# Side-chain replacements in a minibinder against diadenosine tetraphosphate hydrolase

A binder that covers a mixed protein surface has to bury nonpolar side chains without leaving nearby charges and backbone groups short of partners. The site considered here, on diadenosine tetraphosphate hydrolase from Bacilli, poses this problem across helix, strand and loops. All structures and effects on binding described below are computed, not measured.

Target sequence: MTCIFCEGIETKQLLIQTDNFKVVLDIDPIQSGHLLIISKQHFMDIRELSDSALMELFKLQKQIINVYETHFPVDGLTIIQNNGAIMDEGTHFHIHIVPRYKGDDFWTYQEVNYHPISISELVKLLEFERE

Starting minibinder, 90 residues: SEREEKAKKVFEKLIEIQAELTGLTVENARNKEPYVLPPEKADNIEKILEKYEKILEKLSIEDLKYLLKNFAKKRAMMRGVVFKVLKKKQ

A model of the two together, with the target as the first chain:
């Protein structure tokens, strides 16, 4: 499977380019102004990013949020990030930035099949990871 | 089935509209993934949504639900317009 994010994005399609990321418009937007932040390297999980790339990513997110909040009548933004095998086939690491409005029904039409895990075990495992 | 054939024809028409107005080939639009919108086509998103609405408002509630479930549930613009039309009919 060829990754379109590795080879299929032309420079003229970029809104922003940083050292490690490209910012583009989603061709099938959930909401007007739906952006993608796409890693230049073929990562499949946020855990593959270096600390400096992570800082770069969060700084970029903050700048974009500020643009929306300053210049558009948004009520906020939702950021979506897939990690691991749930990543869409033929893609690599990317962030969705979706403008949001009160009453936009963003969550109303999601149907999610329930897959239980042991929450008590999860809590124990996360406490081990904390100081 | 007759409903499936009708829904497939509508879905293909919606795909063709997206391809035309975004600059994708029909094959790339049908495959869905992955693609980005060229900035010079940004204004065409509203045109796509308008054309989708004109087509979809002619469908019955049952045909809209079938289209959504079987063809369009992972297509954000199609989903959005189907829900808009369903709200108008209900």
């Amino acid at each position: 499977m060829t990754c379109i994010f590795c080879e299929g994005i032309e420079t003229k399609q970029l809104l922003i380019q940083t050292d490690n990321f490209k910012v583009v418009l989603d061709i099938d937007p959930i909401q007007s102004g739906h952006l993608l932040i796409i890693s230049k390297q073929h990562f499949m999980d946020i855990r593959e990013l270096s600390d400096s790339a992570l800082m770069e990513l969060f700084k970029l997110q903050k700048q974009i949020i500020n643009v929306y909040e300053t210049h558009f009548p948004v009520d906020g933004l939702t950021i979506i990030q897939n990690n691991g095998a749930i990543m869409d086939e033929g893609t690599h690491f990317h962030i969705h930035i979706v403008p949001r409005y009160k009453g936009d029904d963003f969550w109303t039409y999601q149907e999610v099949n329930y897959h239980p895990i042991s929450i008590s075990e999860l809590v124990k495992l996360l406490e081990f990871e904390r100081e | 089935s007759e409903r499936e054939e009708k829904a497939k024809k509508v879905f293909e028409k919606l795909i063709e509209i997206q391809a035309e107005l975004t600059g994708l080939t029909v094959e790339n639009a049908r495959n869905k993934e992955p693609y980005v919108l060229p900035p010079e086509k940004a204004d065409n998103i509203e045109k796509i949504l308008e054309k989708y609405e004109k087509i979809l408002e002619k469908l019955s509630i049952e045909d809209l639900k079938y289209l959504l479930k079987n063809f369009a549930k992972k297509r954000a613009m199609m989903r959005g317009v189907v829900f808009k039309v369903l709200k108008k009919k209900q």

A binder loop containing P34 to L37 runs beside the target strand bearing V24 and L25, while the binder's fifth helix meets the target loops around D28 and Y109. Each mutant carries one replacement and is compared with the reference, the leading design at that point, which is initially the starting sequence.

## L37M

Binder L37 forms a backbone-to-backbone hydrogen bond with target L25 and lies against target L25 and I27. With methionine here, the mutant ranks worse. These contacts all persist, although binder P34 loses touch with target I4. Flexible methionine may fit this nonpolar patch less snugly than branched leucine.

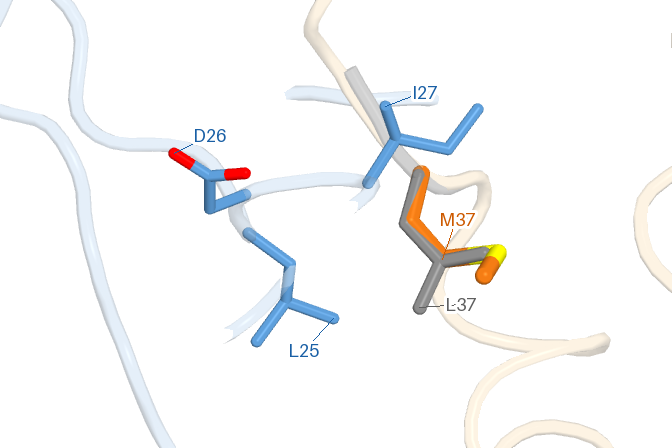
L37M beside target L25, D26 and I27, with the old side chain in gray, the new one in orange and target residues in blue. These views use one predicted model apiece and draw its polar contacts as dashes; the discussion ignores those that don't recur across predictions.

## L37P

Proline replaces the same leucine, the backbone partner of target L25. The mutant scores far below the reference. Proline still touches target L25 and I27, but the hydrogen bond disappears and binder L24 leaves target I27. Proline has no amide hydrogen and restricts the backbone, which probably spoils pairing with the strand.

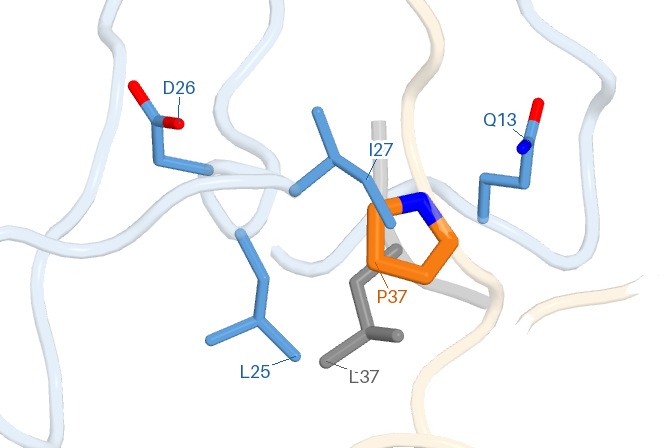
L37P with target Q13, L25, D26 and I27.

## K87V

In the fifth helix, binder K87 forms a salt bridge with target D105 and rests against target Y109. Replacement by valine is predicted to diminish binding. Valine makes no lasting contact with the target, presumably because it lacks both the charge and the reach of lysine.

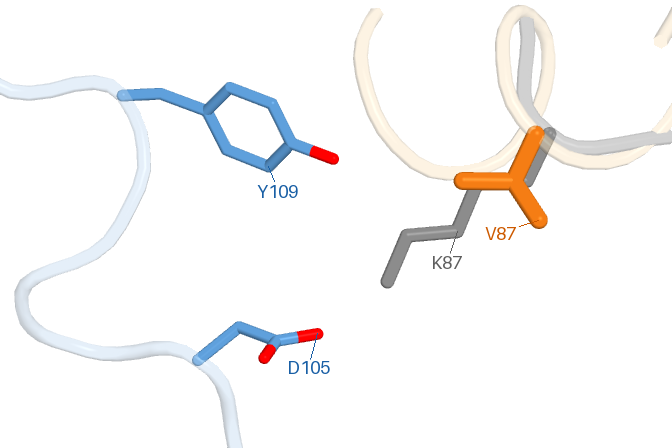
K87V with target D105 and Y109.

## A76G

Binder A76, also in the fifth helix, hydrogen-bonds through its backbone to target D28 and nestles against target D28 and I30. Glycine is expected to hurt greatly. The hydrogen bond survives, but the packing goes, and binder P34 parts from target I4, F5 and T91. Removing the methyl group probably leaves a gap and may loosen the helix.

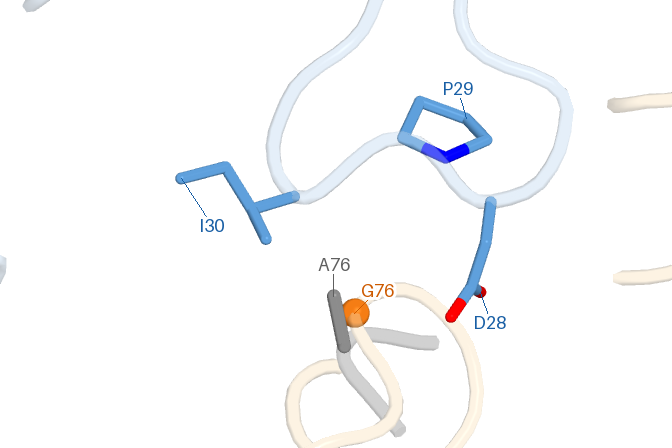
A76G beside target D28, P29 and I30.

## K87W

Tryptophan takes the place of the lysine that reaches target D105 and Y109. This mutant ranks worse. The large ring finds no stable partner, while binder P39 gains contact with target K12 and binder P34 loses target F5. Bulk appears to be no substitute for the charge pair.

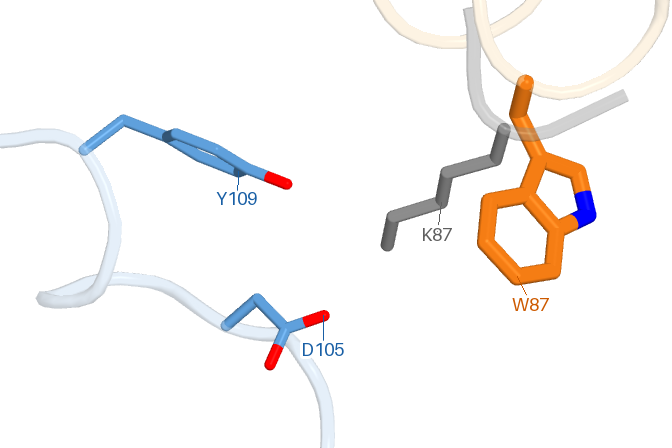
K87W with target D105 and Y109.

## A76V

Valine enlarges the alanine lying against target D28 and I30. The replacement is predicted to be very harmful. Local contacts remain, but binder P34 loses target I4, F5 and T91, and binder Y35 picks up the latter two. The branched side chain may shift the binder; together with glycine, it suggests a space sized for alanine.

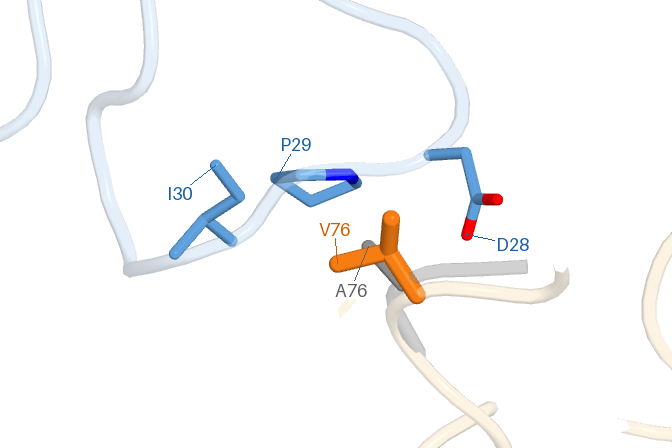
A76V beside target D28, P29 and I30.

## A42V

Binder A42, in the third helix, only grazes target L25. The valine mutant ranks far worse. Valine makes fuller contact with target L25, while binder P34 loses target F5. Added contact need not be favorable: valine may crowd the interface, and it generally suits helices less well than alanine.

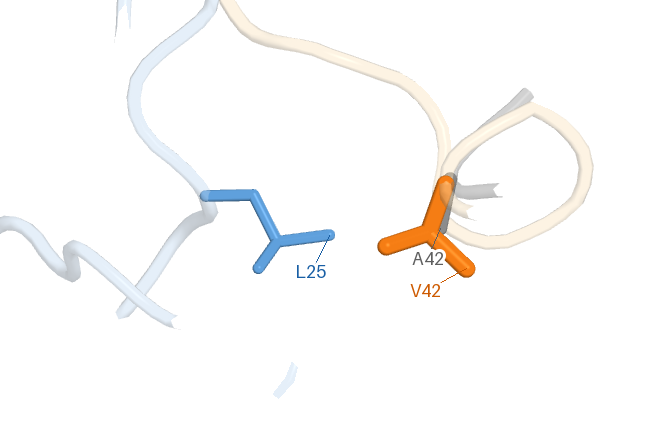
A42V beside target L25.

## L37Y

Tyrosine replaces the loop leucine that covers target L25 and I27. It is predicted to diminish binding sharply. The new residue touches both, but the backbone hydrogen bond to target L25 is lost, perhaps because the ring holds the chains apart. The two most damaging replacements here, proline and tyrosine, share this loss.

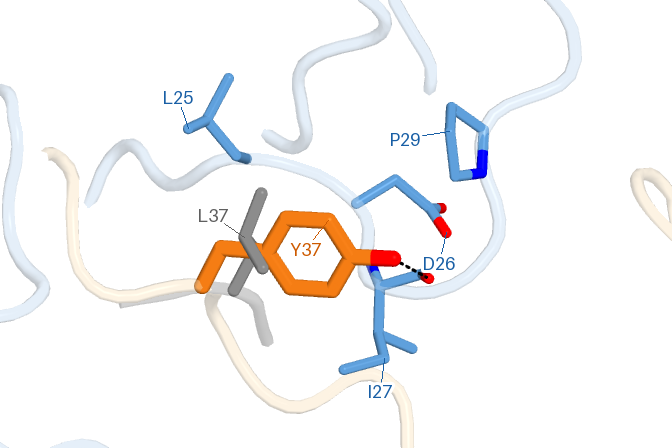
L37Y with target L25, D26, I27 and P29.

## E33H

Binder E33 is a loop residue with no persistent target partner. With histidine, the mutant ranks about level with the reference and is not retained. Histidine touches target I4, binder K32 forms a salt bridge with target D28, and binder Y35 meets target F5 and hydrogen-bonds to target D88. Binder P34 loses target I4, F5 and T91, so gains and losses may cancel.

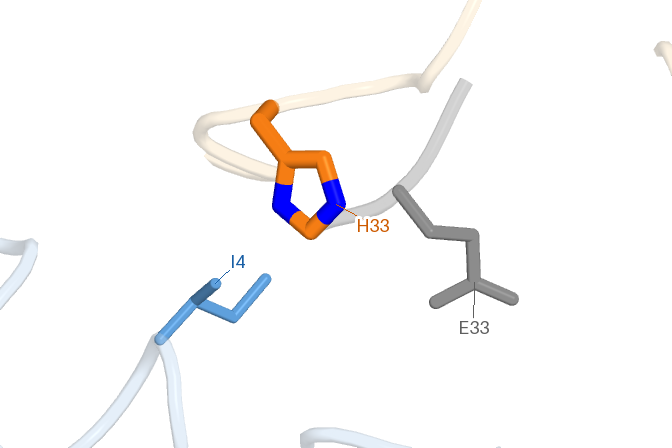
E33H near target I4, with the old binder laid onto the new pose.

## K87A

Alanine truncates the lysine that contacts target D105 and Y109. The mutant scores below the reference. Position 87 disengages from the target, and binder P34 loses target F5. Small, branched and aromatic replacements all cost something here, which points to the long, positively charged side chain as the useful feature.

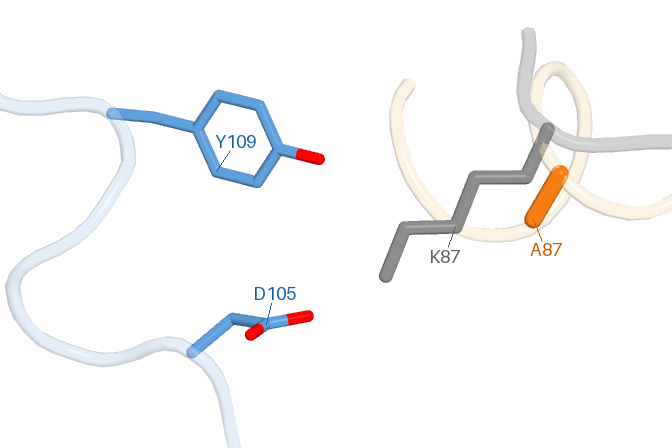
K87A with target D105 and Y109.

## P39G

Binder P39 begins the third helix and sits against target Q13 and L15. Glycine is predicted to be strongly harmful. It gives up both contacts and merely brushes target L25. The proline ring probably supplies both a packing surface and a rigid start to the helix.

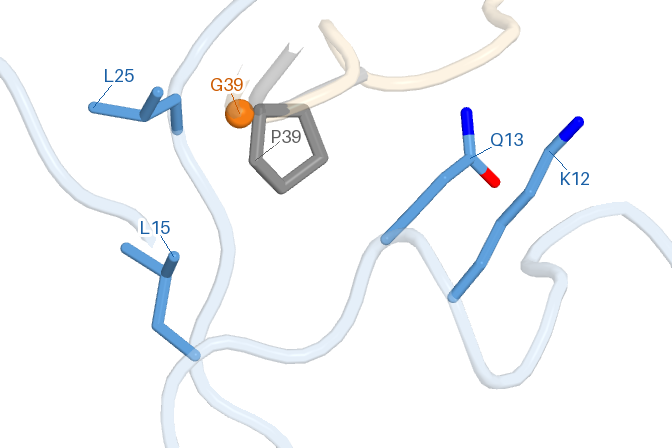
P39G with target K12, Q13, L15 and L25.

## Y35H

Binder Y35 lies in the interface loop, against target I27. Histidine is predicted to boost binding, and this mutant becomes the reference. The smaller ring keeps the contact with target I27, while binder P34 loses target F5. The contacts do not explain the gain, though a compact, polar ring may be easier to accommodate.

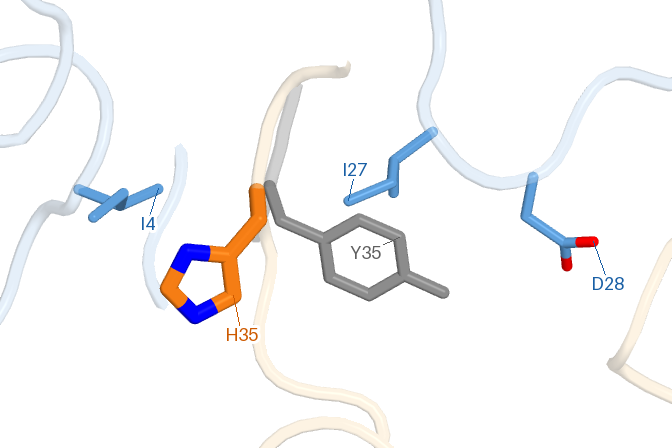
Y35H with target I4, I27 and D28.

## P38D

In the reference, now carrying H35, binder loop residue P38 makes only glancing contact with target Q13 and L25. The aspartate mutant ranks better and becomes the reference, with both replacements carried forward. D38 forms a salt bridge with target K12 and a hydrogen bond with target Q13, and binder P39 gains contact with target L25. Giving those polar side chains a complementary partner is the likely benefit.

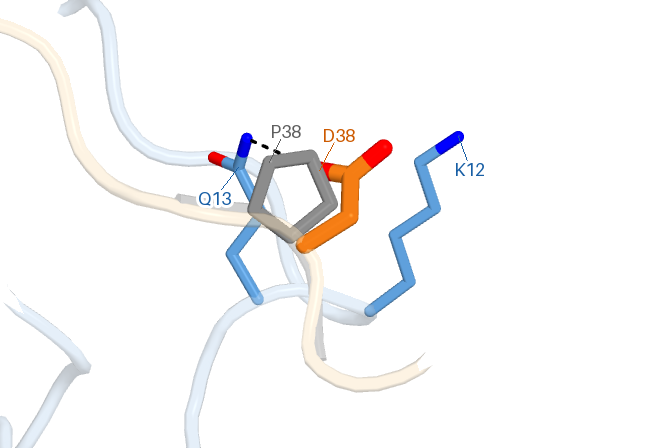
P38D beside target K12 and Q13.

## R79K

Binder R79, in the fifth helix, skims target T108, Y109 and Q110. Lysine is predicted to be harmless but offers no gain, so arginine stays. Lysine keeps the charge without settling against the target, suggesting that those light contacts contribute little.

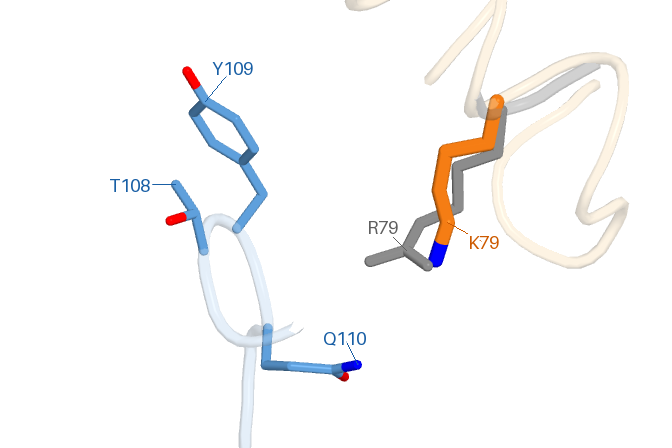
R79K with target T108, Y109 and Q110.

## V36I

From the interface loop, binder V36 contacts target I9, Q13 and V24. The isoleucine mutant scores about the same, leaving the reference unchanged. It keeps these partners and adds contact with target F5 and a backbone hydrogen bond to target Q13. There seems to be room for extra bulk, but little reward for it.

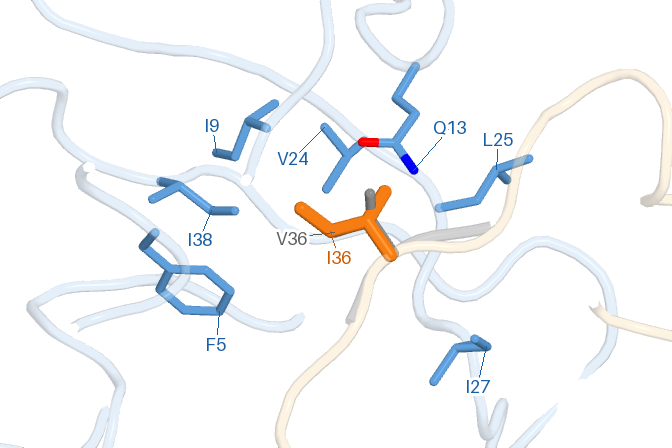
V36I among target F5, I9, Q13 and V24.

## P39D

Aspartate replaces the proline that now rests against target Q13, L15 and L25. The replacement is expected to hurt severely. D39 makes a backbone-to-backbone hydrogen bond with target K12 but keeps only L15 of its former partners. Binder D38 gains packing against target K12, while binder V36 loses target I9. As with glycine, losing the ring's shape and rigidity is the probable cost.

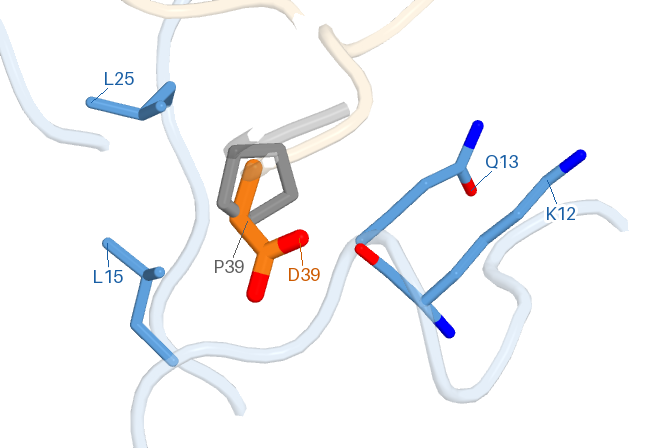
P39D with target K12, Q13, L15 and L25.

## L24N

Binder L24, in a loop, leans on target I27. Asparagine leaves the ranking essentially unchanged and is not kept. Its contact with target I27 is faint, while binder H35 gains contact with target I4 and binder K87 with target Y109. Either the leucine matters little or these gains compensate.

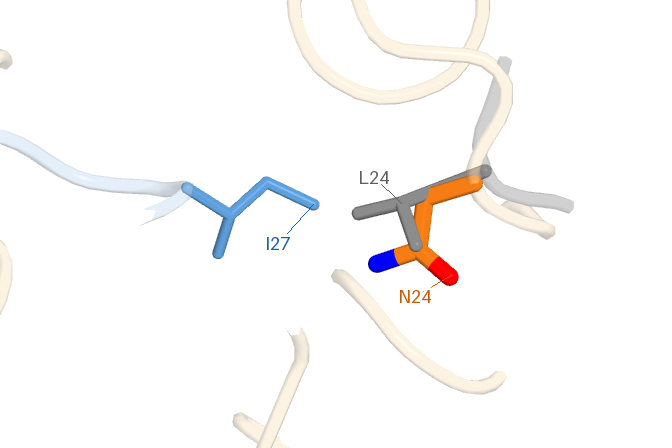
L24N near target I27.

## V36F

Phenylalanine replaces the valine facing target I9, Q13 and V24. The mutant scores on a par with the reference, which stands. F36 additionally reaches target F5, L36 and I38 and makes a backbone hydrogen bond to target Q13. Binder P34 regains target F5, and binder D38 presses against target K12 but also nears target E10. Repulsion between these acidic groups may offset the added packing, although isoleucine also adds contacts without benefit.

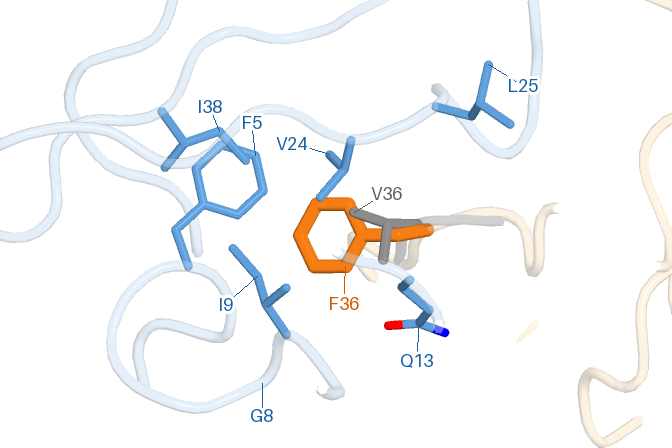
V36F among target F5, I9, Q13, V24 and I38.

## E40D

Binder E40, in the third helix, has only marginal contact with target K12. Shortening it to aspartate is predicted to be neither helpful nor harmful, and glutamate stays. D40 holds no consistent target contact, and binder P39 loses target L25. Position 40 appears peripheral.

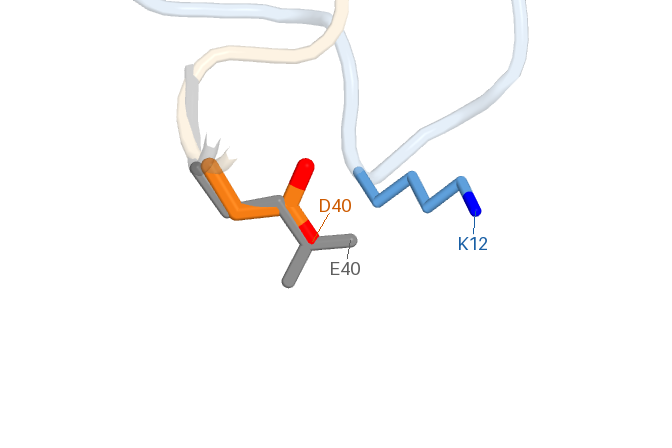
E40D with target K12.

## The resulting design and what the target favors

The best design overall carries Y35H and P38D. It ranks far better than the starting sequence, and its interface is predicted with confidence.

Final sequence: SEREEKAKKVFEKLIEIQAELTGLTVENARNKEPHVLDPEKADNIEKILEKYEKILEKLSIEDLKYLLKNFAKKRAMMRGVVFKVLKKKQ

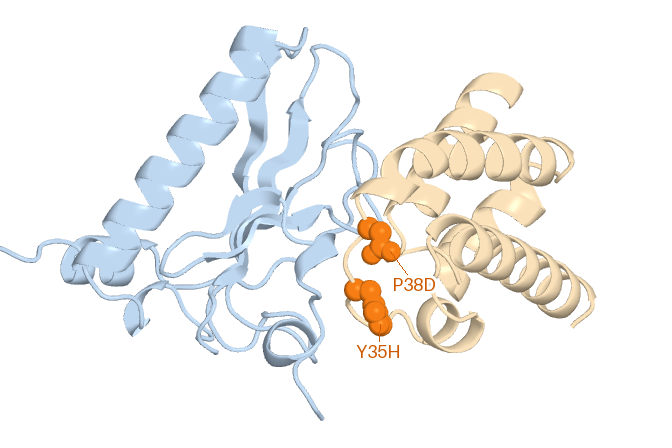
The final complex, with the target in pale blue, the binder in pale orange and the Y35H and P38D side chains as orange spheres.

The predictions favor a binder loop that pairs with the backbone of target L25 and covers the neighboring nonpolar side chains. Leucine is preferred at binder position 37, where methionine is costly and proline and tyrosine, which lose the pairing, are much more so. Histidine is favored over tyrosine at 35, against target I27. At 36, valine suffices, and larger hydrophobic residues are tolerated without gain.

Charge complementarity is favored at either side of this patch: aspartate at binder position 38 for target K12 and Q13, and lysine at binder position 87 for target D105. Shape appears to matter at binder position 39, where proline far outranks glycine and aspartate, and at 42 and 76, where alanine is preferred. The predictions argue against valine at either alanine, glycine at 76 and uncharged replacements at 87. Binder positions 24, 33, 40 and 79 each tolerate the one replacement examined. Overall, predicted binding seems to depend more on close fit, backbone pairing and matched charges than on simply touching more of the target.